This document concerns a GNAT family N-acetyltransferase from Bacteria and a 76-residue minibinder designed against it.

Target sequence: MINPLYRVERLRREHNRDNFDSGEPSLNEFLKRFARQNDEKGLGRTYVAVFDENPLEIAGYYTLSSGAVEFEKVLENLPKYPVPIVHLGRLAVSVSAQGFGIGKLLFFDALRRTMNVAGEIGVFAVEVYTLNQSAKEFYLKYGFAELTDDEFHLYLPMKKLRKLFENE

Starting binder sequence: MRKLSEKEQEILKERIIKYIEENRGNFDEDEQEMLDLLIEKIKNLKDLPLGVMAQYAGPVGLKIYRKIRKEIEEEN

The two are predicted to dock like this:
Amino acid sequence: MINPLYRVERLRREHNRDNFDSGEPSLNEFLKRFARQNDEKGLGRTYVAVFDENPLEIAGYYTLSSGAVEFEKVLENLPKYPVPIVHLGRLAVSVSAQGFGIGKLLFFDALRRTMNVAGEIGVFAVEVYTLNQSAKEFYLKYGFAELTDDEFHLYLPMKKLRKLFENE
Amino acid sequence: MRKLSEKEQEILKERIIKYIEENRGNFDEDEQEMLDLLIEKIKNLKDLPLGVMAQYAGPVGLKIYRKIRKEIEEEN
């Protein structure tokens, strides 16, 4: 059995958003109704995974935006300023594409893109809010840690993020 | 941050739903549809993770969650 080839690209008008089903209504609705609007307004960027053989059908997506967290929420000795971060806001995989590693593909694409941005502007960490314990365990595996305000609010410092791309 | 008890989780969920319903007029039609999905999600959860609020209602959801969580913690 041949595994399908995937690529990750910016969401475009031509992508078929109407039939996307991740099993989570909020993630489905966001892609259908808000993703392009937010991108046009500069409120966040949406990137999609597509199959090479069916390039308008979305297998999964994630969103990125800039932000800041209060320095008190970080268990590190930092200056008393808002801490600049990249927010990984949503990450969804179509139920029909689950089991093919799309979630991990999207995750590493998001981290690589963040690393590139951090080369041009100040970024301390990637920040996520997780939907449940299962999602949390995925991020913990890759070195994310809890922020102090909530156990489902996680971050990965750029120092650790860069190490994921060294020697691999 | 401490883990909420089972009773506190039920109170949290009830108060968040009540707040949304009492303030529904402050949201546009698209936001209200997302809030309807949020309410259904909350009803099916034993424990309400902060990430659910963020995914469904963004910064507004985070603000609602933190406000009500603080009230519950101060009552105990």

The structures and binding outcomes described here were all computed by a predictive model; none was measured in a laboratory.

The first round combined three mutations, Met1Ile/Gln55Asn/Tyr65Ala. In the starting binder, Met1 in the N-terminal loop packed on target Asp149. Gln55, in helix 3, hydrogen-bonded through its side chain to the backbone of target Gly89 and through its own backbone to target Arg90, and it also lay against target Leu131. Tyr65, in helix 4, made only slight contact with target Asp150. The triple mutant is expected to be a weaker binder, so the starting sequence remained the parent sequence. The model settled on no reliable placement for it, leaving no new contacts to read. Asparagine is a shorter amide than glutamine and may not have reached as far, but the three changes cannot be separated.

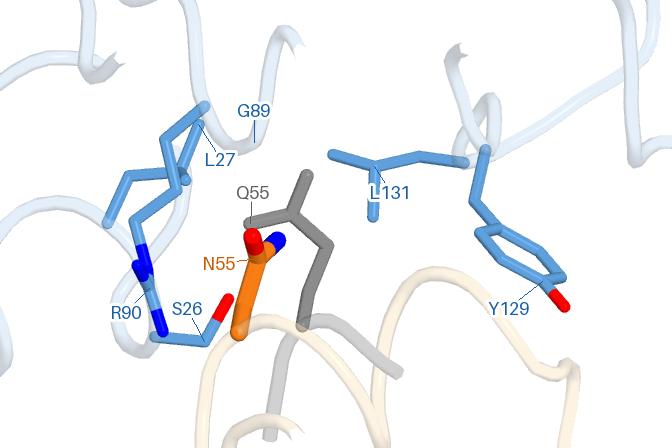
Gln55Asn with target residues Gly89, Arg90, Tyr129 and Leu131; the old side chain is gray, the new one orange and the target's residues blue. Only one of the repeated predictions is pictured each time, with dashes for its possible hydrogen bonds; the text follows the consensus of the predictions, so the two can differ.

The next round tested Arg2Lys/Arg69Lys, two swaps that kept the positive charge. Arg2, in the N-terminal loop, had no lasting contact with the target, and Arg69, in helix 4, only grazed target Asp150. The result was a predicted gain, and the double mutant became the parent sequence. Lys2 now formed a salt bridge with target Glu146 and packed on Asp150. Lys69 formed a salt bridge with Asp150, and its side chain hydrogen-bonded to the backbone of Asp149. Positive charge suits this acidic loop, but arginine carries it too, so charge alone does not explain why lysine did better.

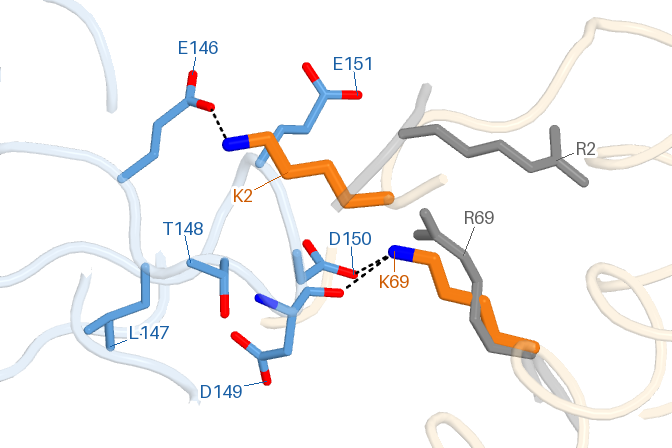
Arg2Lys/Arg69Lys near target residues Glu146, Asp149, Asp150 and Glu151, with the old binder laid onto the new pose.

Leu50Ser was then tried alone. Leu50, at the start of helix 3, packed on target Tyr129, Asp150 and His153. The modelled interface improved greatly, and the serine was carried forward. Ser50 still touched Tyr129, gave up the packing on His153, and gained a hydrogen bond to Asp150. Elsewhere, binder Leu37 now packed on target Pro25, Ser26 and Glu29, while binder Arg66 lost a salt bridge with Asp149. The likely reason is polarity: a small hydroxyl side chain can hydrogen-bond to an aspartate, which leucine cannot do.

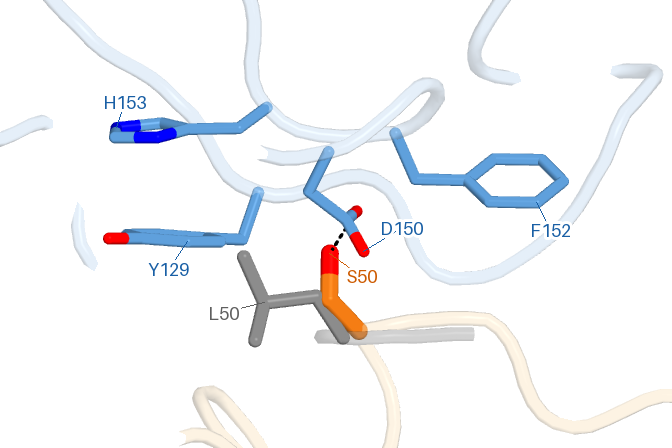
Leu50Ser with target residues Tyr129, Asp150, Phe152 and His153.

Asp30Glu/Pro49Asn came next. Asp30, in helix 2, formed a salt bridge with target Arg33 and packed on target Phe34. Pro49, in the loop before helix 3, packed on target Leu131, Asn132 and Phe152. This pair is expected to hurt binding badly, and the parent sequence was kept. Glu30 stayed against Phe34 and hydrogen-bonded to target Asn38, but lost the salt bridge with Arg33; Asn49 touched only Phe152. The hydrogen bond between the backbones of binder Gly51 and target Thr130 also disappeared. Replacing proline with a more polar residue may have weakened the packing there, though the share of each mutation is unknown.

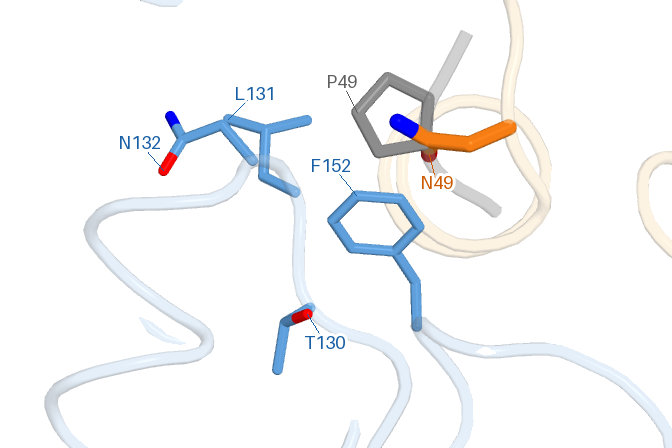
Pro49Asn with target residues Thr130, Leu131, Asn132 and Phe152.

The following round joined Lys2Ser/Leu37Ile/Gly51Gln. Lys2 held its salt bridge with target Glu146 and packed on Asp150. Leu37, in helix 2, packed on target Pro25, Ser26 and Glu29, and Gly51 kept its backbone-to-backbone hydrogen bond with Thr130. A large predicted loss followed, and the parent sequence stood. With no dependable pose, the new contacts are unknown. Serine carries no charge to pair with Glu146, which may have contributed, but any of the three changes could have done the damage.

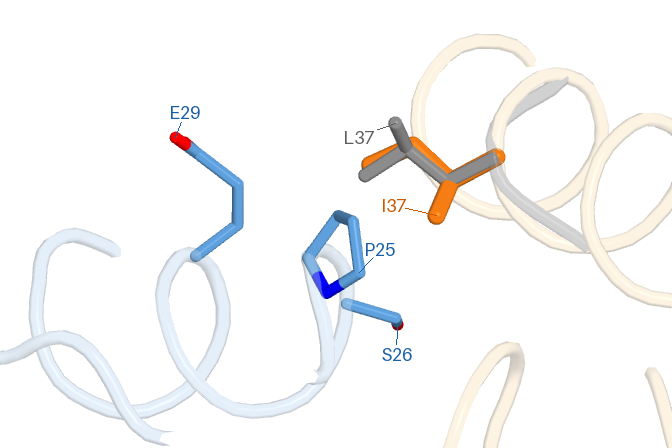
Leu37Ile with target residues Pro25, Ser26 and Glu29, the variant laid onto the earlier design's pose.

Tyr56Asn was a single mutation in helix 3. Tyr56 hydrogen-bonded to target Glu24, packed on Glu24 and Ser26, and made a hydrogen bond from its own backbone to Ser26. The mutant is expected to be a weaker binder, and tyrosine was retained. Asn56 still packed on and hydrogen-bonded to Ser26, but its contacts with Glu24 were gone. The smaller side chain, lacking an aromatic ring, probably covered less of this patch.

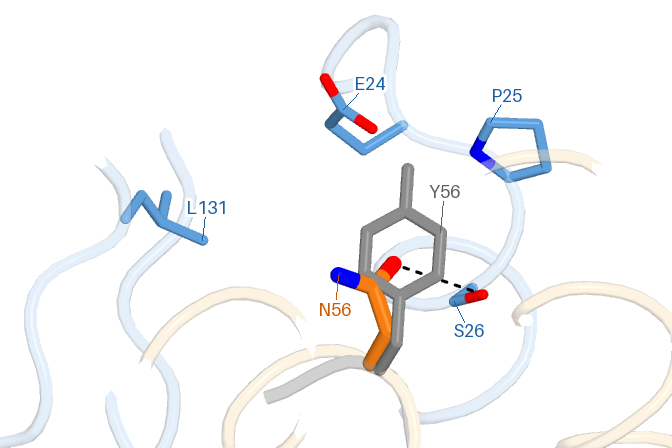
Tyr56Asn with target residues Glu24, Pro25, Ser26 and Leu131.

Gly51Asn/Lys69Tyr affected two helices. Gly51 contributed the backbone hydrogen bond with target Thr130, while Lys69 formed a salt bridge with Asp150 and a side-chain hydrogen bond to the backbone of Asp149. The modelled interface deteriorated severely, so neither mutation was kept. The complex could not be placed with confidence. Tyrosine lacks lysine's positive charge, a plausible handicap beside Asp150, but the effect of Gly51Asn cannot be told apart from it.

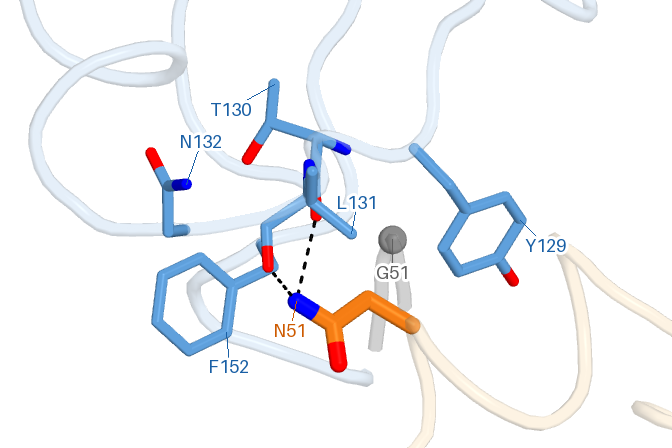
Gly51Asn with target residues Tyr129, Thr130, Leu131, Asn132 and Phe152.

Three mutations followed together: Leu37Phe/Gly51Ser/Gln55Tyr. Leu37 packed on target Pro25, Ser26 and Glu29; Gly51 paired its backbone with that of Thr130. Gln55 made a backbone hydrogen bond to Arg90 and a side-chain hydrogen bond to the backbone of Tyr129, and packed on Arg90 and Leu131. The combination is expected to be a much weaker binder, and the parent sequence was unchanged. No trustworthy pose emerged. All three side chains grew, so crowding is a reasonable suspicion, but it cannot be assigned to one position.

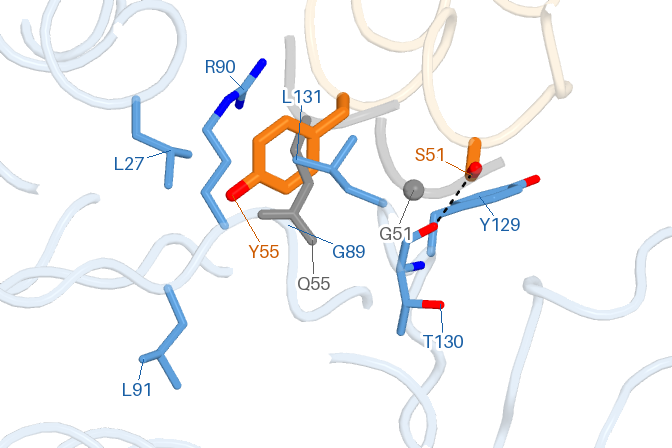
Gln55Tyr and Gly51Ser with target residues Leu27, Gly89, Arg90, Leu91, Tyr129, Thr130 and Leu131.

Ser50Asn changed one residue. Ser50 packed on target Tyr129 and hydrogen-bonded to Asp150. The swap brought a large predicted loss, and serine stayed. The model no longer offered a confident arrangement. Asparagine is also polar and able to hydrogen-bond, so polarity is not enough by itself; its larger size may have been the problem.

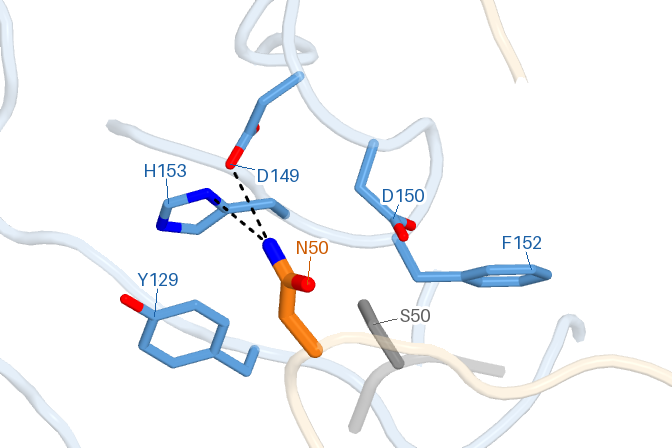
Ser50Asn with target residues Tyr129, Asp149, Asp150, Phe152 and His153.

Another triple mutant carried Asp30Asn/Gly51Ser/Tyr56Met. Asp30 paired with target Arg33 and packed on Phe34, Gly51 hydrogen-bonded to Thr130 backbone to backbone, and Tyr56 contacted Glu24 and Ser26 by packing and hydrogen bonds. Binding is expected to suffer heavily, so the parent sequence was retained. The contacts of the mutant could not be resolved. Asparagine cannot form a salt bridge with Arg33, and methionine lacks tyrosine's hydroxyl; either loss may matter, but the round does not separate them from Gly51Ser.

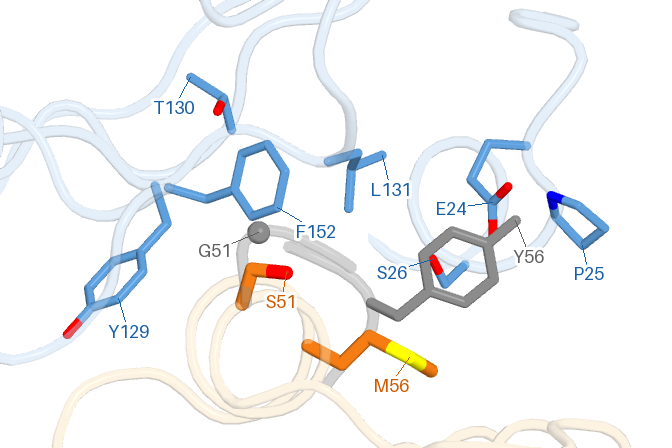
Tyr56Met and Gly51Ser with target residues Glu24, Pro25, Ser26, Tyr129, Thr130, Leu131 and Phe152.

Ser50Leu/Gln55Tyr/Lys69Ile were tested together. Ser50 hydrogen-bonded to target Asp150, Gln55 contacted Arg90, Tyr129 and Leu131, and Lys69 held Asp149 and Asp150. The modelled interface became far worse, and none of the three was adopted. Yet this pose was readable: Leu50 packed on Tyr129 and Asp150, and Tyr55 gained packing on Leu27 and Tyr129 while keeping hydrogen bonds to the backbone. Ile69 had no lasting contact, and Leu37 lost its packing on Pro25 and Ser26. Losing polar and charged pairings near Asp150 may have outweighed the added packing, a reminder that more contacts need not mean a better interface.

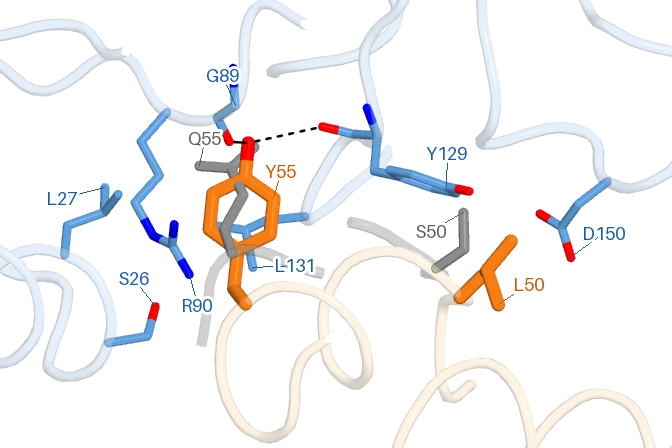
Gln55Tyr and Ser50Leu with target residues Ser26, Leu27, Gly89, Arg90, Tyr129, Leu131 and Asp150.

The next combination was Lys3Arg/Met34Val/Arg66Asn. Lys3, in the N-terminal loop, packed on target Glu151. Met34, in helix 2, packed on target Phe34. Arg66, in helix 4, hydrogen-bonded to Tyr129 but sat near the like charge of target Lys73. The set is expected to help, and all three mutations entered the parent sequence. Arg3 formed salt bridges with Glu146 and Glu151, despite lying close to target Lys136; Val34 still packed on Phe34, and Asn66 made no lasting contact. The new charge pairs offer a likely reason, but no single mutation can claim the gain.

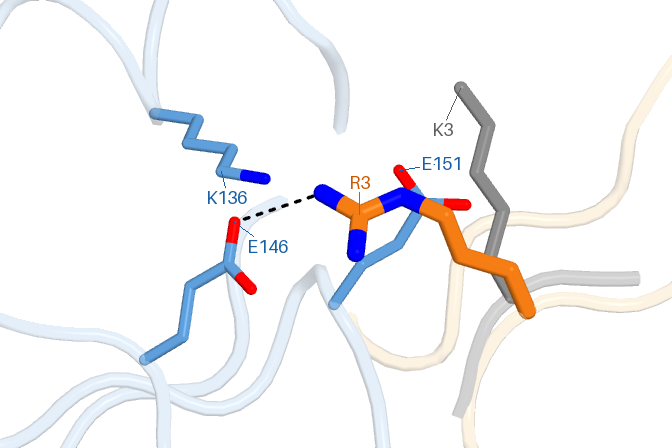
Lys3Arg with target residues Lys136, Glu146 and Glu151.

Ser50Trp/Lys69Gln came after that. Ser50 touched target Tyr129 and hydrogen-bonded to Asp150, while Lys69 paired with Asp150 and with the backbone of Asp149. The outcome was a large predicted loss, leaving the parent sequence as it was. No firm pose was available. Tryptophan is far bulkier than serine and glutamine is uncharged, so either change could plausibly have hurt.

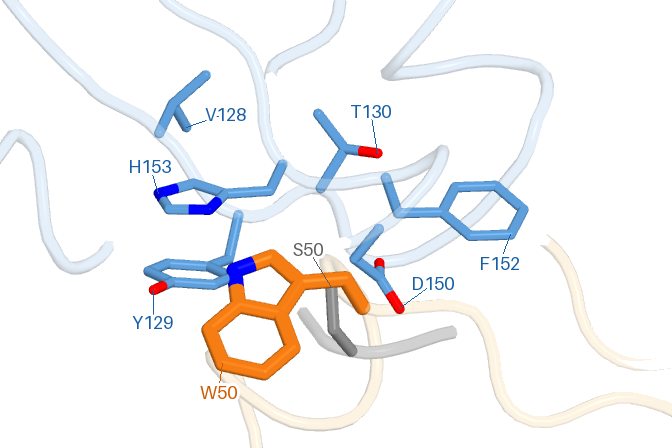
Ser50Trp with target residues Val128, Tyr129, Thr130, Asp150, Phe152 and His153, the variant laid onto the earlier design's pose.

Lys41Phe tested one position near the end of helix 2, where Lys41 formed a salt bridge with target Glu24. The mutant is expected to be a far weaker binder, and lysine was kept. Its contacts could not be read reliably, but phenylalanine has no charge with which to answer Glu24, which probably explains at least part of the loss.

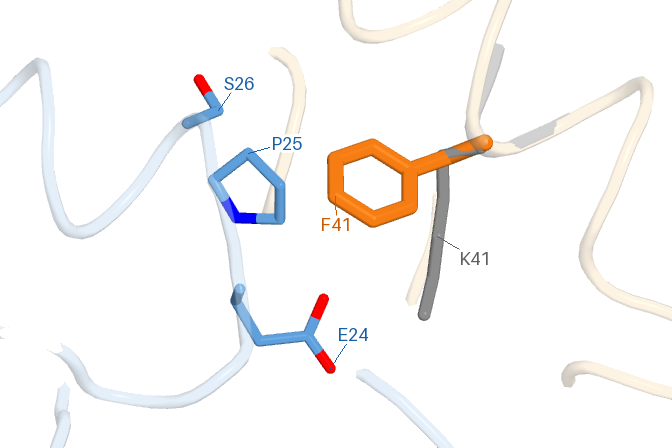
Lys41Phe with target residues Glu24, Pro25 and Ser26, the variant laid onto the earlier design's pose.

The last round joined Lys2Phe/Pro49Leu/Ala57Val. Lys2 formed a salt bridge with target Glu146 and packed on Thr148, Asp149 and Asp150; Pro49 packed on Leu131, Asn132 and Phe152; Ala57, in helix 3, lightly touched Arg90. The modelled interface deteriorated sharply, and the parent sequence survived. The mutant's placement was too uncertain to interpret. Removing the charge of Lys2 beside acidic residues may have contributed, but the other two changes remain possible causes.

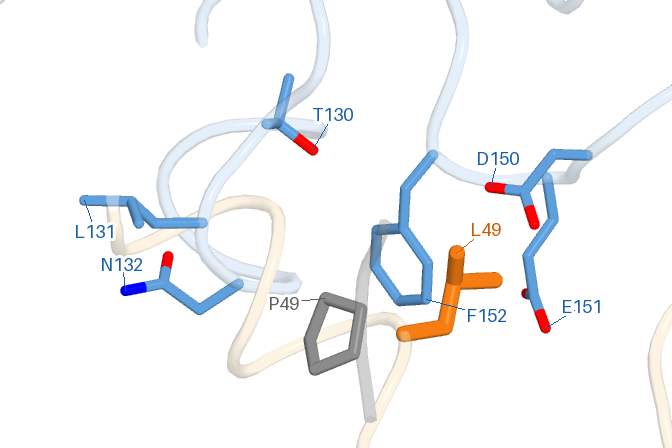
Pro49Leu with target residues Thr130, Leu131, Asn132, Asp150, Glu151 and Phe152, the variant laid onto the earlier design's pose.

The best design overall was therefore the parent sequence formed by Lys3Arg/Met34Val/Arg66Asn on top of Leu50Ser and Arg2Lys/Arg69Lys. It is predicted to bind far better than the starting sequence.

Best binder sequence: MKRLSEKEQEILKERIIKYIEENRGNFDEDEQEVLDLLIEKIKNLKDLPSGVMAQYAGPVGLKIYNKIKKEIEEEN

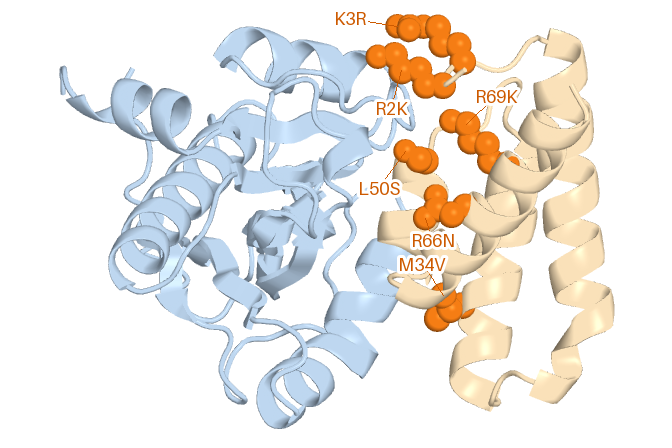
The whole complex, with the target pale blue, the binder pale orange and the side chains that differ from the start shown as orange spheres.

The predictions favor a binder that matches this target's charges. Its acidic loop, Glu146 to Glu151, was met by positive side chains at binder positions 2, 3 and 69; uncharged replacements at 2 and 69 appeared only in losing combinations. At the other end of the site, Lys41 answered Glu24, and Asp30 and Glu33 answered Arg33. Position 50 gave the clearest lesson: small, polar serine was favored over leucine and asparagine in single swaps, and tryptophan also lost in combination. Tyr56 is worth keeping for its contacts with Glu24 and Ser26. Leu37, Pro49 and Gln55 supplied packing, and Gly51 a backbone hydrogen bond with Thr130. Every replacement tried at these four lost, but always alongside other mutations, so keeping them is prudent rather than proven. What the predictions advise against is uncharged side chains facing the target's charged residues, and bulk at position 50.